User: The target is an NfeD-like C-terminal domain-containing protein from a Chloroflexota bacterium.

Target sequence (residues unprefixed): MLRQAESSESFSLQDMVGSTGRVSVAIPANKFGTVMISFAGASHNMTATADDEIAAGKQVKVVSVAGTNLVVTPTSVATNEGARSDA

Starting antibody Fv (heavy chain H: and light chain L:, each numbered sequentially): VH: QVHLVQSGSELKKPGASVKVSCKASGYIYPYSTFKWVRQAPGQGLEWMGWILRVIGEPAYAQGFTGRFVFSLDTSVDTAFLEISSLKTEDTGIYYCATRDPSGDFGNFNPSGGRGVWGRGTLVTVSS VL: QSVLTQPPSASGTPGQSVNISCSGSSSNIGIYSVYWYQQLPGTAPKLLIYRSDERPSGVPDRFSGSKSDTSASLAISGLRSEDEADYYCATYDDDAEISLFGGGTKLTVL

Backbone model:
């Protein structure tokens, strides 16, 4: 008898949103590569896609899930803009 | 097919602010970015940065980390570019661009986040 | 600062072929795919080539792209007067952590 169950799952892919990691196999634009994601004290090798091409070794974070794949973006280094005053 | 409709031309004085809108209509790829490009008069194209649609997180090119703010209103699929403390050097055409989702069928044609462009918004900053 | 270098102009006569070069570095073209854009006078840019050598639907096959090492090239065969436009290469750059455009090439068809 097959169990109908999300009631006892240890985790879902959605739980990985917000986790960080690194690209292990380069991600071509609109295609798949792989990432190594740190989650729940372990490393997970996951299939991933992105809006733009991401080279292997780049640091990424998980922003969403598409089917069985993670959607990632490079970790942003955006400068805090609020420090500038009007002149 | 996605279409990007940008707000109309702006004439501003130095020191003012401007907010350019870029409304997407049609199907939008959910994990795409909205990208912003500047073109000064008689000059080439310059990437300003992008905003990630799913979380509203902006990224700015090095020359655009100050007076330039990208934002997003997901309820109406509209991206915004705000420029504060306008200078005459800010005069130019500002384009938005995003991914063309028509290639998502089969995962091998498209254009990525750069295949659909708005028609541009002319911002003129003059005394 | 990372740059993509294009010749500022190119010319040809109808029916000829031209090549437009894009020189980069190991931090951009050496790693990443190259995109080409056509900008007709008074219009928004239009994607001509993606992933260095692929054409979107609706772009004629007389436009072709290639890359080798840290350089890319756009080839236009069978030149037509409507090809008179500005042409830009673009790619991602690891050092700038964003895409770059080349300076643009103005193509004149005589």
């Amino acid at each position: 008898m097959l169990r109908q169950a999300e009631s006892s799952e240890s985790f879902s892919l959605q739980d990985m949103v917000g986790s960080t990691g690194r690209v292990s196999v380069a991600i071509p634009a609109n295609k798949f590569g792989t990432v190594m994601i740190s989650f729940a004290g372990a490393s997970h090798n996951m299939t991933a896609t992105a809006d733009d091409e991401i080279a292997a070794g780049k640091q990424v974070k998980v922003v969403s899930v598409a089917g069985t794949n993670l959607v990632v973006t490079p970790t942003s280094v955006a400068t805090n803009e609020g420090a500038r005053s009007d002149a | 097919q996605v279409h990007l409709v940008q707000s109309g031309s702006e004439l501003k004085k130095p020191g003012a602010s401007v907010k350019v809108s870029c409304k997407a209509s049609g199907y939008i790829y959910p994990y795409s970015t909205f990208k912003w490009v500047r073109q000064a008069p008689g000059q080439g194209l310059e990437w300003m940065g992008w905003i990630l649609r799913v979380i509203g997180e902006p990224a700015y090119a090095q020359g655009f980390t100050g007076r330039f703010v990208f934002s997003l209103d997901t309820s109406v699929d509209t991206a915004f570019l705000e420029i504060s403390s306008l200078k005459t050097e800010d005069t130019g055409i500002y384009y938005c661009a995003t991914r063309d989702p028509s290639g998502d069928f089969g995962n091998f044609n498209p254009s990525g986040g750069r295949g659909v462009w708005g028609r541009g918004t002319l911002v003129t900053v003059s005394s | 600062q990372s740059v993509l270098t294009q010749p500022p102009s190119a010319s040809g006569t109808p029916g000829q072929s031209v090549n437009i070069s894009c020189s980069g570095s190991s931090s951009n073209i050496g790693i990443y795919s190259v995109y080409w854009y056509q900008q007709l006078p008074g219009t928004a840019p239009k994607l001509l080539i993606y992933r260095s050598d692929e054409r979107p639907s609706g772009v004629p096959d007389r436009f072709s792209g290639s890359k080798s090492d840290t350089s890319a090239s756009l080839a236009i065969s069978g030149l037509r007067s409507e090809d008179e436009a500005d042409y830009y290469c673009a790619t991602y750059d690891d050092d700038a952590e964003i895409s770059l455009f080349g300076g643009g090439t103005k193509l004149t068809v005589l």

Expert: All the structures and binding calls here come from prediction, not measurement.

User: The first candidate pairs H:Tyr31Lys with H:Arg99Lys. In CDR-H1, H:Tyr31 rests against Ser64, Ala66 and Val71 and hydrogen-bonds to the Val65 backbone. In CDR-H3, H:Arg99 lies against Asn30, hydrogen-bonds to it and forms a salt bridge with Asp51. Is the pair neutral for binding?

Expert: No, it is predicted to be severely detrimental, and the starting design remains the current lead. The candidate has no reliable placement on the target. Lysine lacks both tyrosine's flat ring and arginine's spread of hydrogen-bond donors, so either mutation could be responsible.

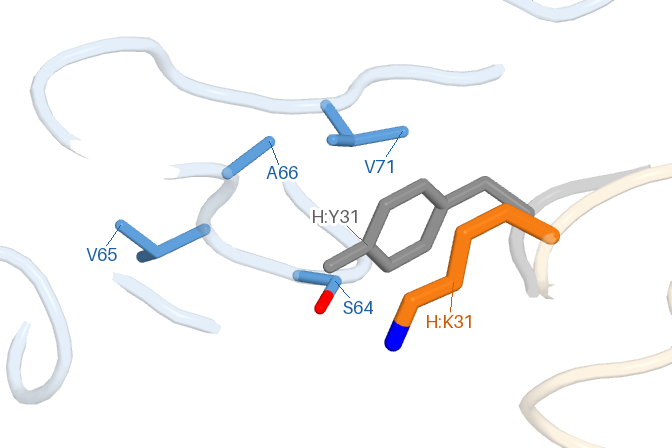
H:Tyr31Lys is overlaid on the earlier pose near Ser64, Val65, Ala66 and Val71, with the old side chain gray, the new one orange and target residues blue. The close-ups each come from a single predicted structure, whose polar contacts are dashed; the discussion ignores those that don't recur across predictions.

User: H:Ile55 in CDR-H2 only grazes Lys61 and Val63. Describe the change in predicted affinity from H:Ile55Thr.

Expert: Predicted affinity holds steady, so the mutation is not kept. The threonine settles against Val63, while H:Leu52 loses its contact with Thr73. The gain and loss may roughly cancel.

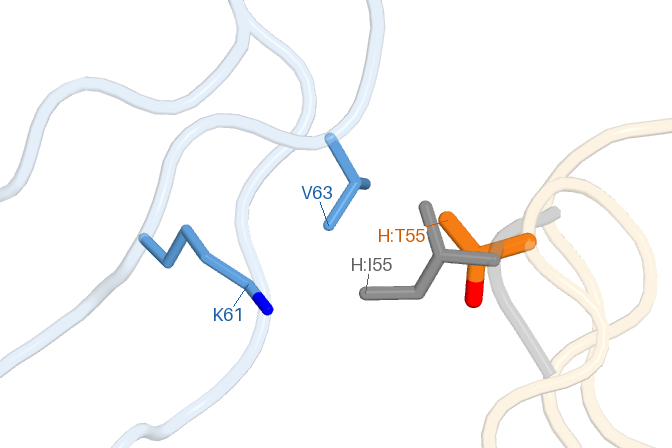
H:Ile55Thr is shown with the target's Lys61 and Val63.

User: H:Gly115 in CDR-H3 has no lasting contact with the target. Should I prioritize H:Gly115Met?

Expert: There is no particular reason to; predicted binding is about the same, and the current lead stands. Methionine finds no stable contact either. The pose moves, H:Arg99 trades its hydrogen bond to Asn30 for one to the Asp51 backbone, and H:Arg114 loses its salt bridge with Asp52.

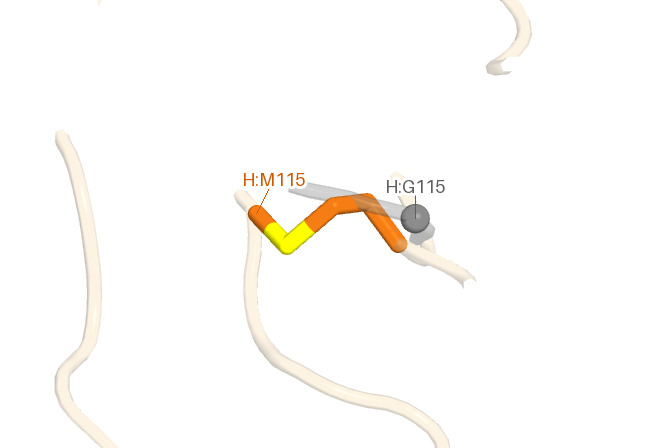
H:Gly115Met is shown with no target residue close enough to draw.

User: H:Gly115's lack of a consistent partner is shared by L:Tyr92 in CDR-L3. Tell me plainly whether L:Tyr92Ile helps or harms binding.

Expert: It helps in the prediction, and this candidate becomes the current lead. The isoleucine sits against Glu53. H:Arg99 no longer lies against Asn30 but presses on Asp51 and hydrogen-bonds to its backbone, while H:Phe105 meets Phe32. A compact, branched side chain probably fits beside the carbon stem of Glu53 better than the bulky ring does.

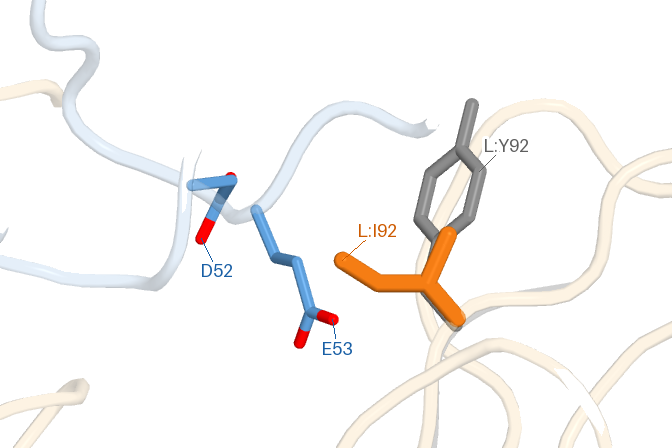
L:Tyr92Ile is shown with the target's Asp52 and Glu53.

User: H:Tyr31Trp replaces the tyrosine that covers Ser64, Ala66 and Val71 and bonds to the Val65 backbone. Does it improve binding over the current lead?

Expert: Yes, predicted binding improves, and the mutation joins L:Tyr92Ile in the current lead. Tryptophan contacts Ser64 and Val71 without the backbone hydrogen bond. The pose adjusts, and H:Arg99 loses its close fit with Asp51, H:Phe105 leaves Phe32, and H:Arg114 parts from Asp52. These losses do not explain a gain, though the broader ring may cover this largely nonpolar patch better.

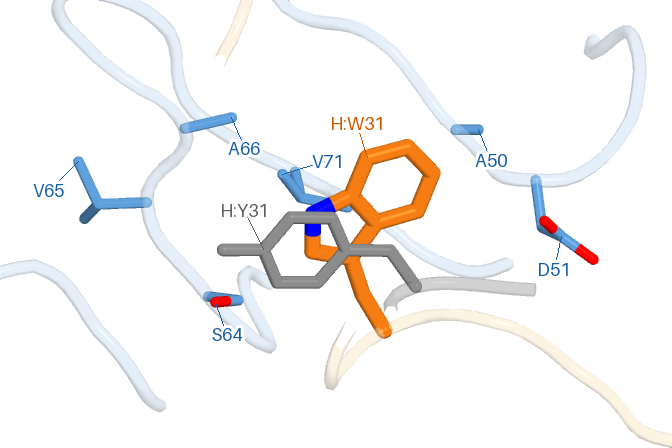
H:Tyr31Trp is shown with the target's Ala50, Asp51, Ser64, Val65, Ala66 and Val71.

User: In CDR-H3, H:Phe108 lies against Ala66 and Gly67, and H:Pro110 against Phe32 and Thr49. Is H:Phe108Ser with H:Pro110Tyr a neutral change?

Expert: Yes, it is predicted to be neutral, and neither is carried forward. The serine has no stable partner, and the tyrosine leans on Asn30. In the altered pose, H:Arg114 regains Asp52 and L:Arg51 loses its close fit with Ala29. This loop seems able to exchange contacts at little cost.

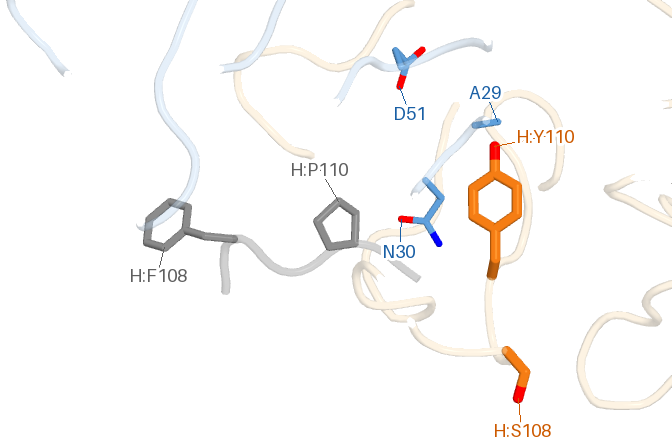
H:Pro110Tyr and H:Phe108Ser are shown with the target's Ala29, Asn30 and Asp51, with the old binder overlaid on the new pose.

User: H:Val54 in CDR-H2 touches Val63. How does predicted affinity change with H:Val54Ile?

Expert: Predicted affinity stays level, so valine remains. Isoleucine makes the same contact with Val63. Both are branched and hydrophobic, and the extra carbon apparently finds nothing useful to bury.

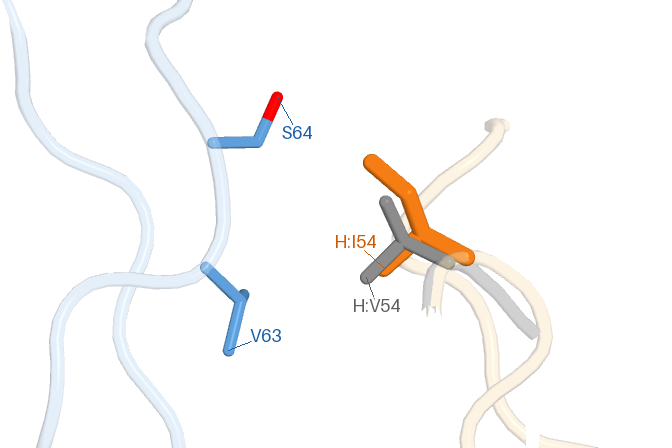
H:Val54Ile is shown with the target's Val63 and Ser64.

User: H:Gly112 in CDR-H3 just brushes Asn30. Should H:Gly112Arg be a priority among the binders I make?

Expert: Not especially; expected binding is unchanged, and so is the current lead. The arginine forms no persistent target contact, and a charge without a partner probably adds little.

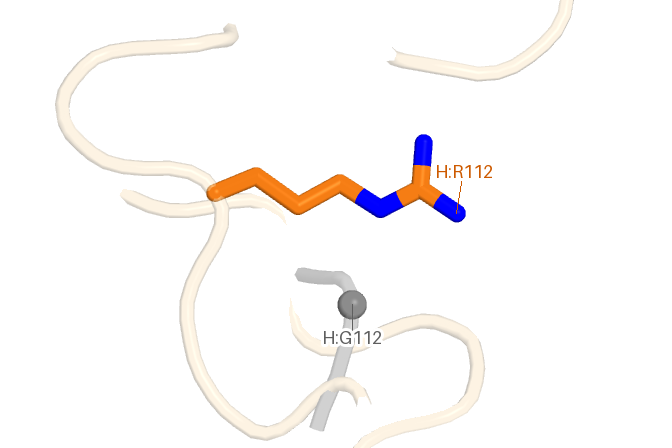
H:Gly112Arg is shown with the old binder overlaid on the new pose and no target residue near enough to draw.

User: In CDR-L1, L:Tyr32 rests on Glu53 and Ala55, and L:Ser33 hydrogen-bonds to Glu53 through both backbone and side chain. Does L:Tyr32Gln with L:Ser33Glu help or harm?

Expert: It harms predicted binding greatly, and both mutations are discarded. No dependable pose emerges. Glutamine removes the aromatic surface, and glutamate would put a negative charge beside Glu53 in place of a hydroxyl donor. Both are plausible causes, and this candidate cannot separate them.

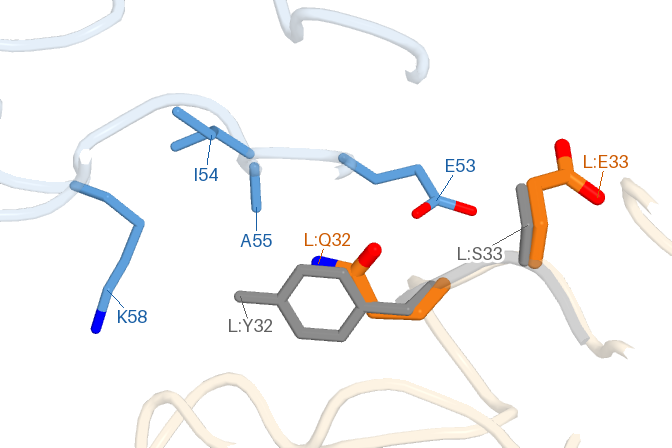
L:Tyr32Gln and L:Ser33Glu are shown with the target's Glu53, Ile54, Ala55 and Lys58.

User: H:Phe108Ser alone removes the ring that lies against Ala66 and Gly67. Is binding better than in the current lead?

Expert: No, modelled binding is on a par, and the phenylalanine stays. Serine makes no lasting contact, but H:Arg114 pairs with Asp52 and L:Glu97 hydrogen-bonds to Ser76. Together with the earlier double mutation, this suggests the ring is dispensable or easily compensated for.

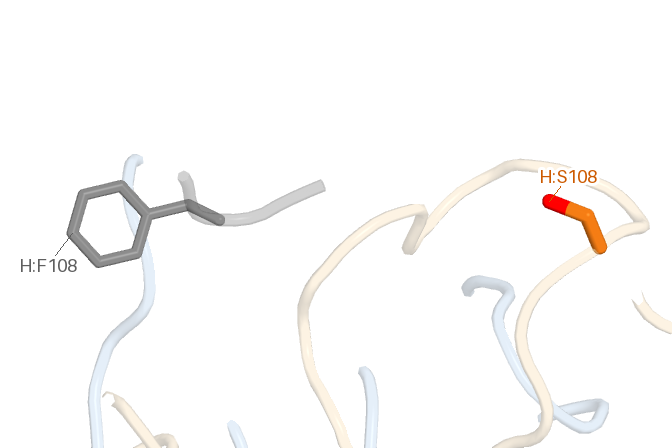
H:Phe108Ser is shown with the old binder overlaid on the new pose and no target residue within drawing range.

User: H:Trp31 contacts Ser64 and Val71. Is H:Trp31Lys neutral for binding?

Expert: No, it is predicted to be strongly detrimental, so tryptophan stays. The pose changes, and lysine keeps only Val71. A thin, charged chain is probably a poor substitute for a ring on this patch. That also suggests lysine here could have been enough to undermine the first candidate, leaving the effect of H:Arg99Lys unknown.

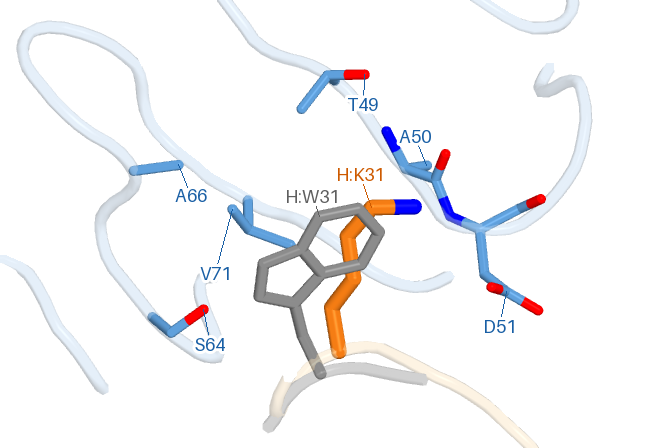
H:Trp31Lys is shown with the target's Thr49, Ala50, Asp51, Ser64, Ala66 and Val71.

User: In the current lead, H:Lys35 of CDR-H1 forms salt bridges with Asp51 and Asp52. Describe what H:Lys35His does to predicted affinity.

Expert: Predicted affinity falls, and lysine is retained. Histidine holds neither aspartate, and the binder repositions. H:Arg114 picks up Asp52, evidently without making up the loss. Shorter and mostly uncharged at neutral pH, histidine probably lacks the reach and charge this acidic pair favors.

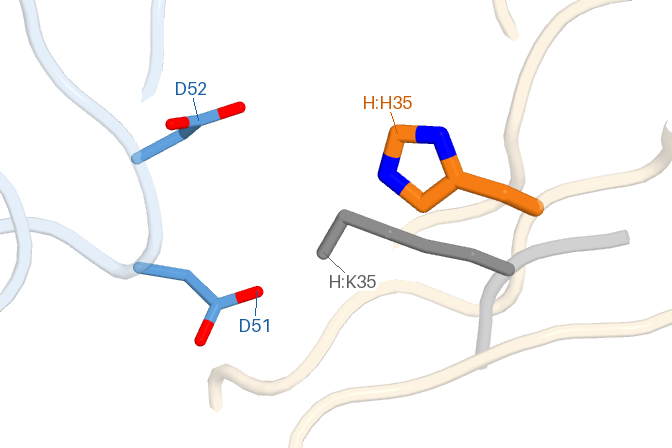
H:Lys35His is shown with the target's Asp51 and Asp52.

User: H:Leu52 in CDR-H2 nestles against Val63 and Thr73. Should I prioritize H:Leu52Thr?

Expert: No, deprioritize it; predicted binding falls, and the current lead stands. Threonine keeps neither contact. As the pose moves, H:Ile55 reaches Val63, but H:Thr33 loses its close fit with Asp51, and the salt bridges from H:Lys35 to Asp51 and H:Glu57 to Lys61 break. Leucine's longer, nonpolar side chain likely seats the heavy chain on these strands, supporting the polar contacts nearby.

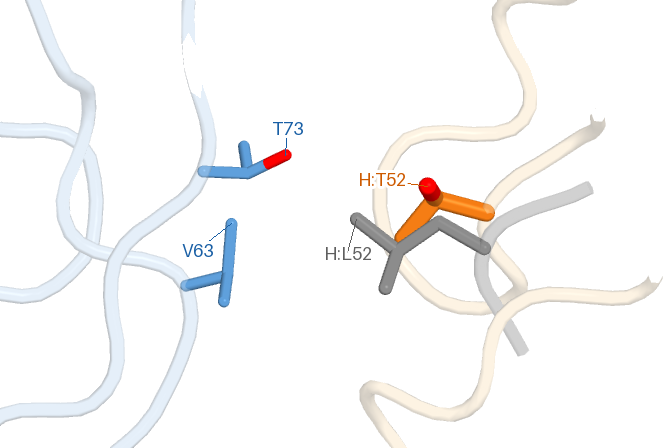
H:Leu52Thr is shown with the target's Val63 and Thr73.

User: H:Gly113 in CDR-H3 hydrogen-bonds to Asn30 through its backbone, and L:Glu97 in CDR-L3 skims Ser76, Val77 and Ala78. Put plainly, does H:Gly113Asp with L:Glu97Asn help or harm?

Expert: It is predicted to help, and both mutations enter the current lead. H:Asp113 has no stable target contact, whereas L:Asn97 hydrogen-bonds to Lys58 and rests on Pro74. In the shifted pose, the L:Asp94 backbone also bonds to Lys58, and H:Asp104 gains a hydrogen bond to Asn30 as H:Arg99 loses its own. H:Trp31 leaves Ser64, and L:Arg51 loses its close fit with Ala29. A firmer hold around Lys58 may explain the gain, but the aspartate could also reshape CDR-H3, so neither mutation gets sole credit.

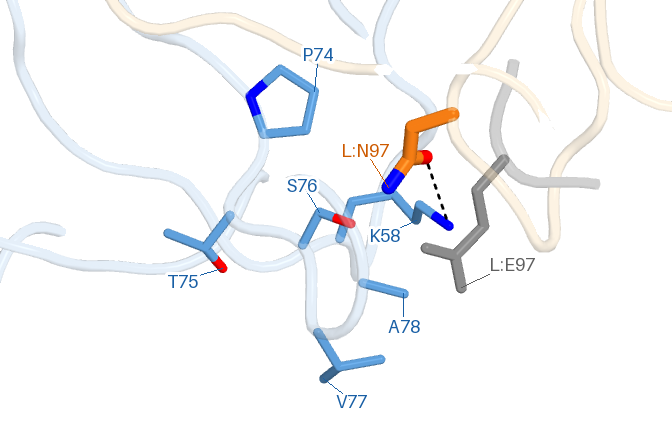
L:Glu97Asn is shown with the target's Lys58, Pro74, Thr75, Ser76, Val77 and Ala78.

User: L:Asp53 in CDR-L2 has no consistent target contact. Compared with the current lead, does L:Asp53Asn improve binding?

Expert: No, predicted binding is comparable, and the mutation is left out. Asparagine also stays clear of the target. Elsewhere, H:Phe108 meets Thr49 and H:Asp104 loses its bond to Asn30. The charge at this position appears to matter little.

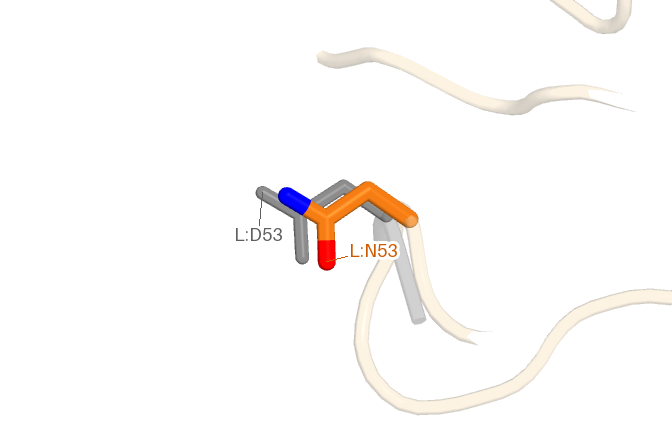
L:Asp53Asn is shown with no target residue close enough to draw.

User: Which design is best overall?

Expert: It is the one carrying H:Tyr31Trp, H:Gly113Asp, L:Tyr92Ile and L:Glu97Asn. It is predicted to bind far better than the starting design, with moderate confidence in its modelled interface.

Final sequence: VH: QVHLVQSGSELKKPGASVKVSCKASGYIYPWSTFKWVRQAPGQGLEWMGWILRVIGEPAYAQGFTGRFVFSLDTSVDTAFLEISSLKTEDTGIYYCATRDPSGDFGNFNPSGDRGVWGRGTLVTVSS VL: QSVLTQPPSASGTPGQSVNISCSGSSSNIGIYSVYWYQQLPGTAPKLLIYRSDERPSGVPDRFSGSKSDTSASLAISGLRSEDEADYYCATIDDDANISLFGGGTKLTVL

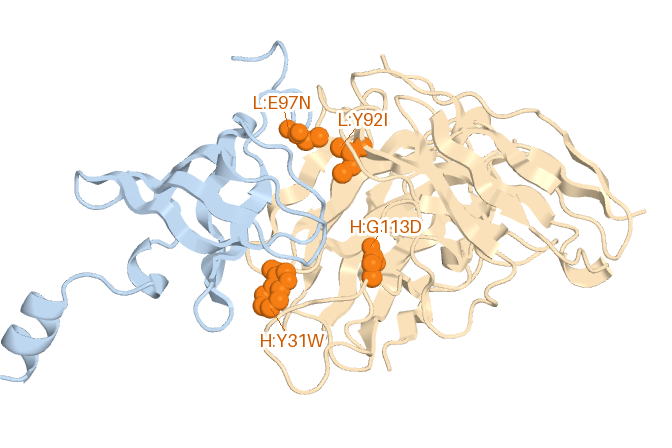
The whole final complex is shown with the target pale blue, the binder pale orange and side chains that differ from the start as orange spheres.

User: What does this target want from a binder?

Expert: On the target's strands, the predictions favor nonpolar cover: a large aromatic at H:31 over Ala66 and Val71, leucine at H:52 against Val63 and Thr73, and valine or isoleucine at H:54.

At the acidic loop, they favor H:Lys35 bridging Asp51 and Asp52, and a compact hydrophobic residue at L:92 beside Glu53. H:Thr33 and H:Arg99 also hold Asp51, and L:Tyr32 and L:Ser33 hold Glu53, though none of these is tested alone. Around the edges, the best design pairs H:Glu57 with Lys61, and L:Asp94 and L:Asn97 with Lys58, the asparagine arriving together with H:Asp113.

The predictions argue against lysine at H:31, histidine at H:35, threonine at H:52, and combining glutamine at L:32 with glutamate at L:33. The mutations tried at H:55, H:108, H:110, H:112, H:115 and L:53 make little difference to predicted binding.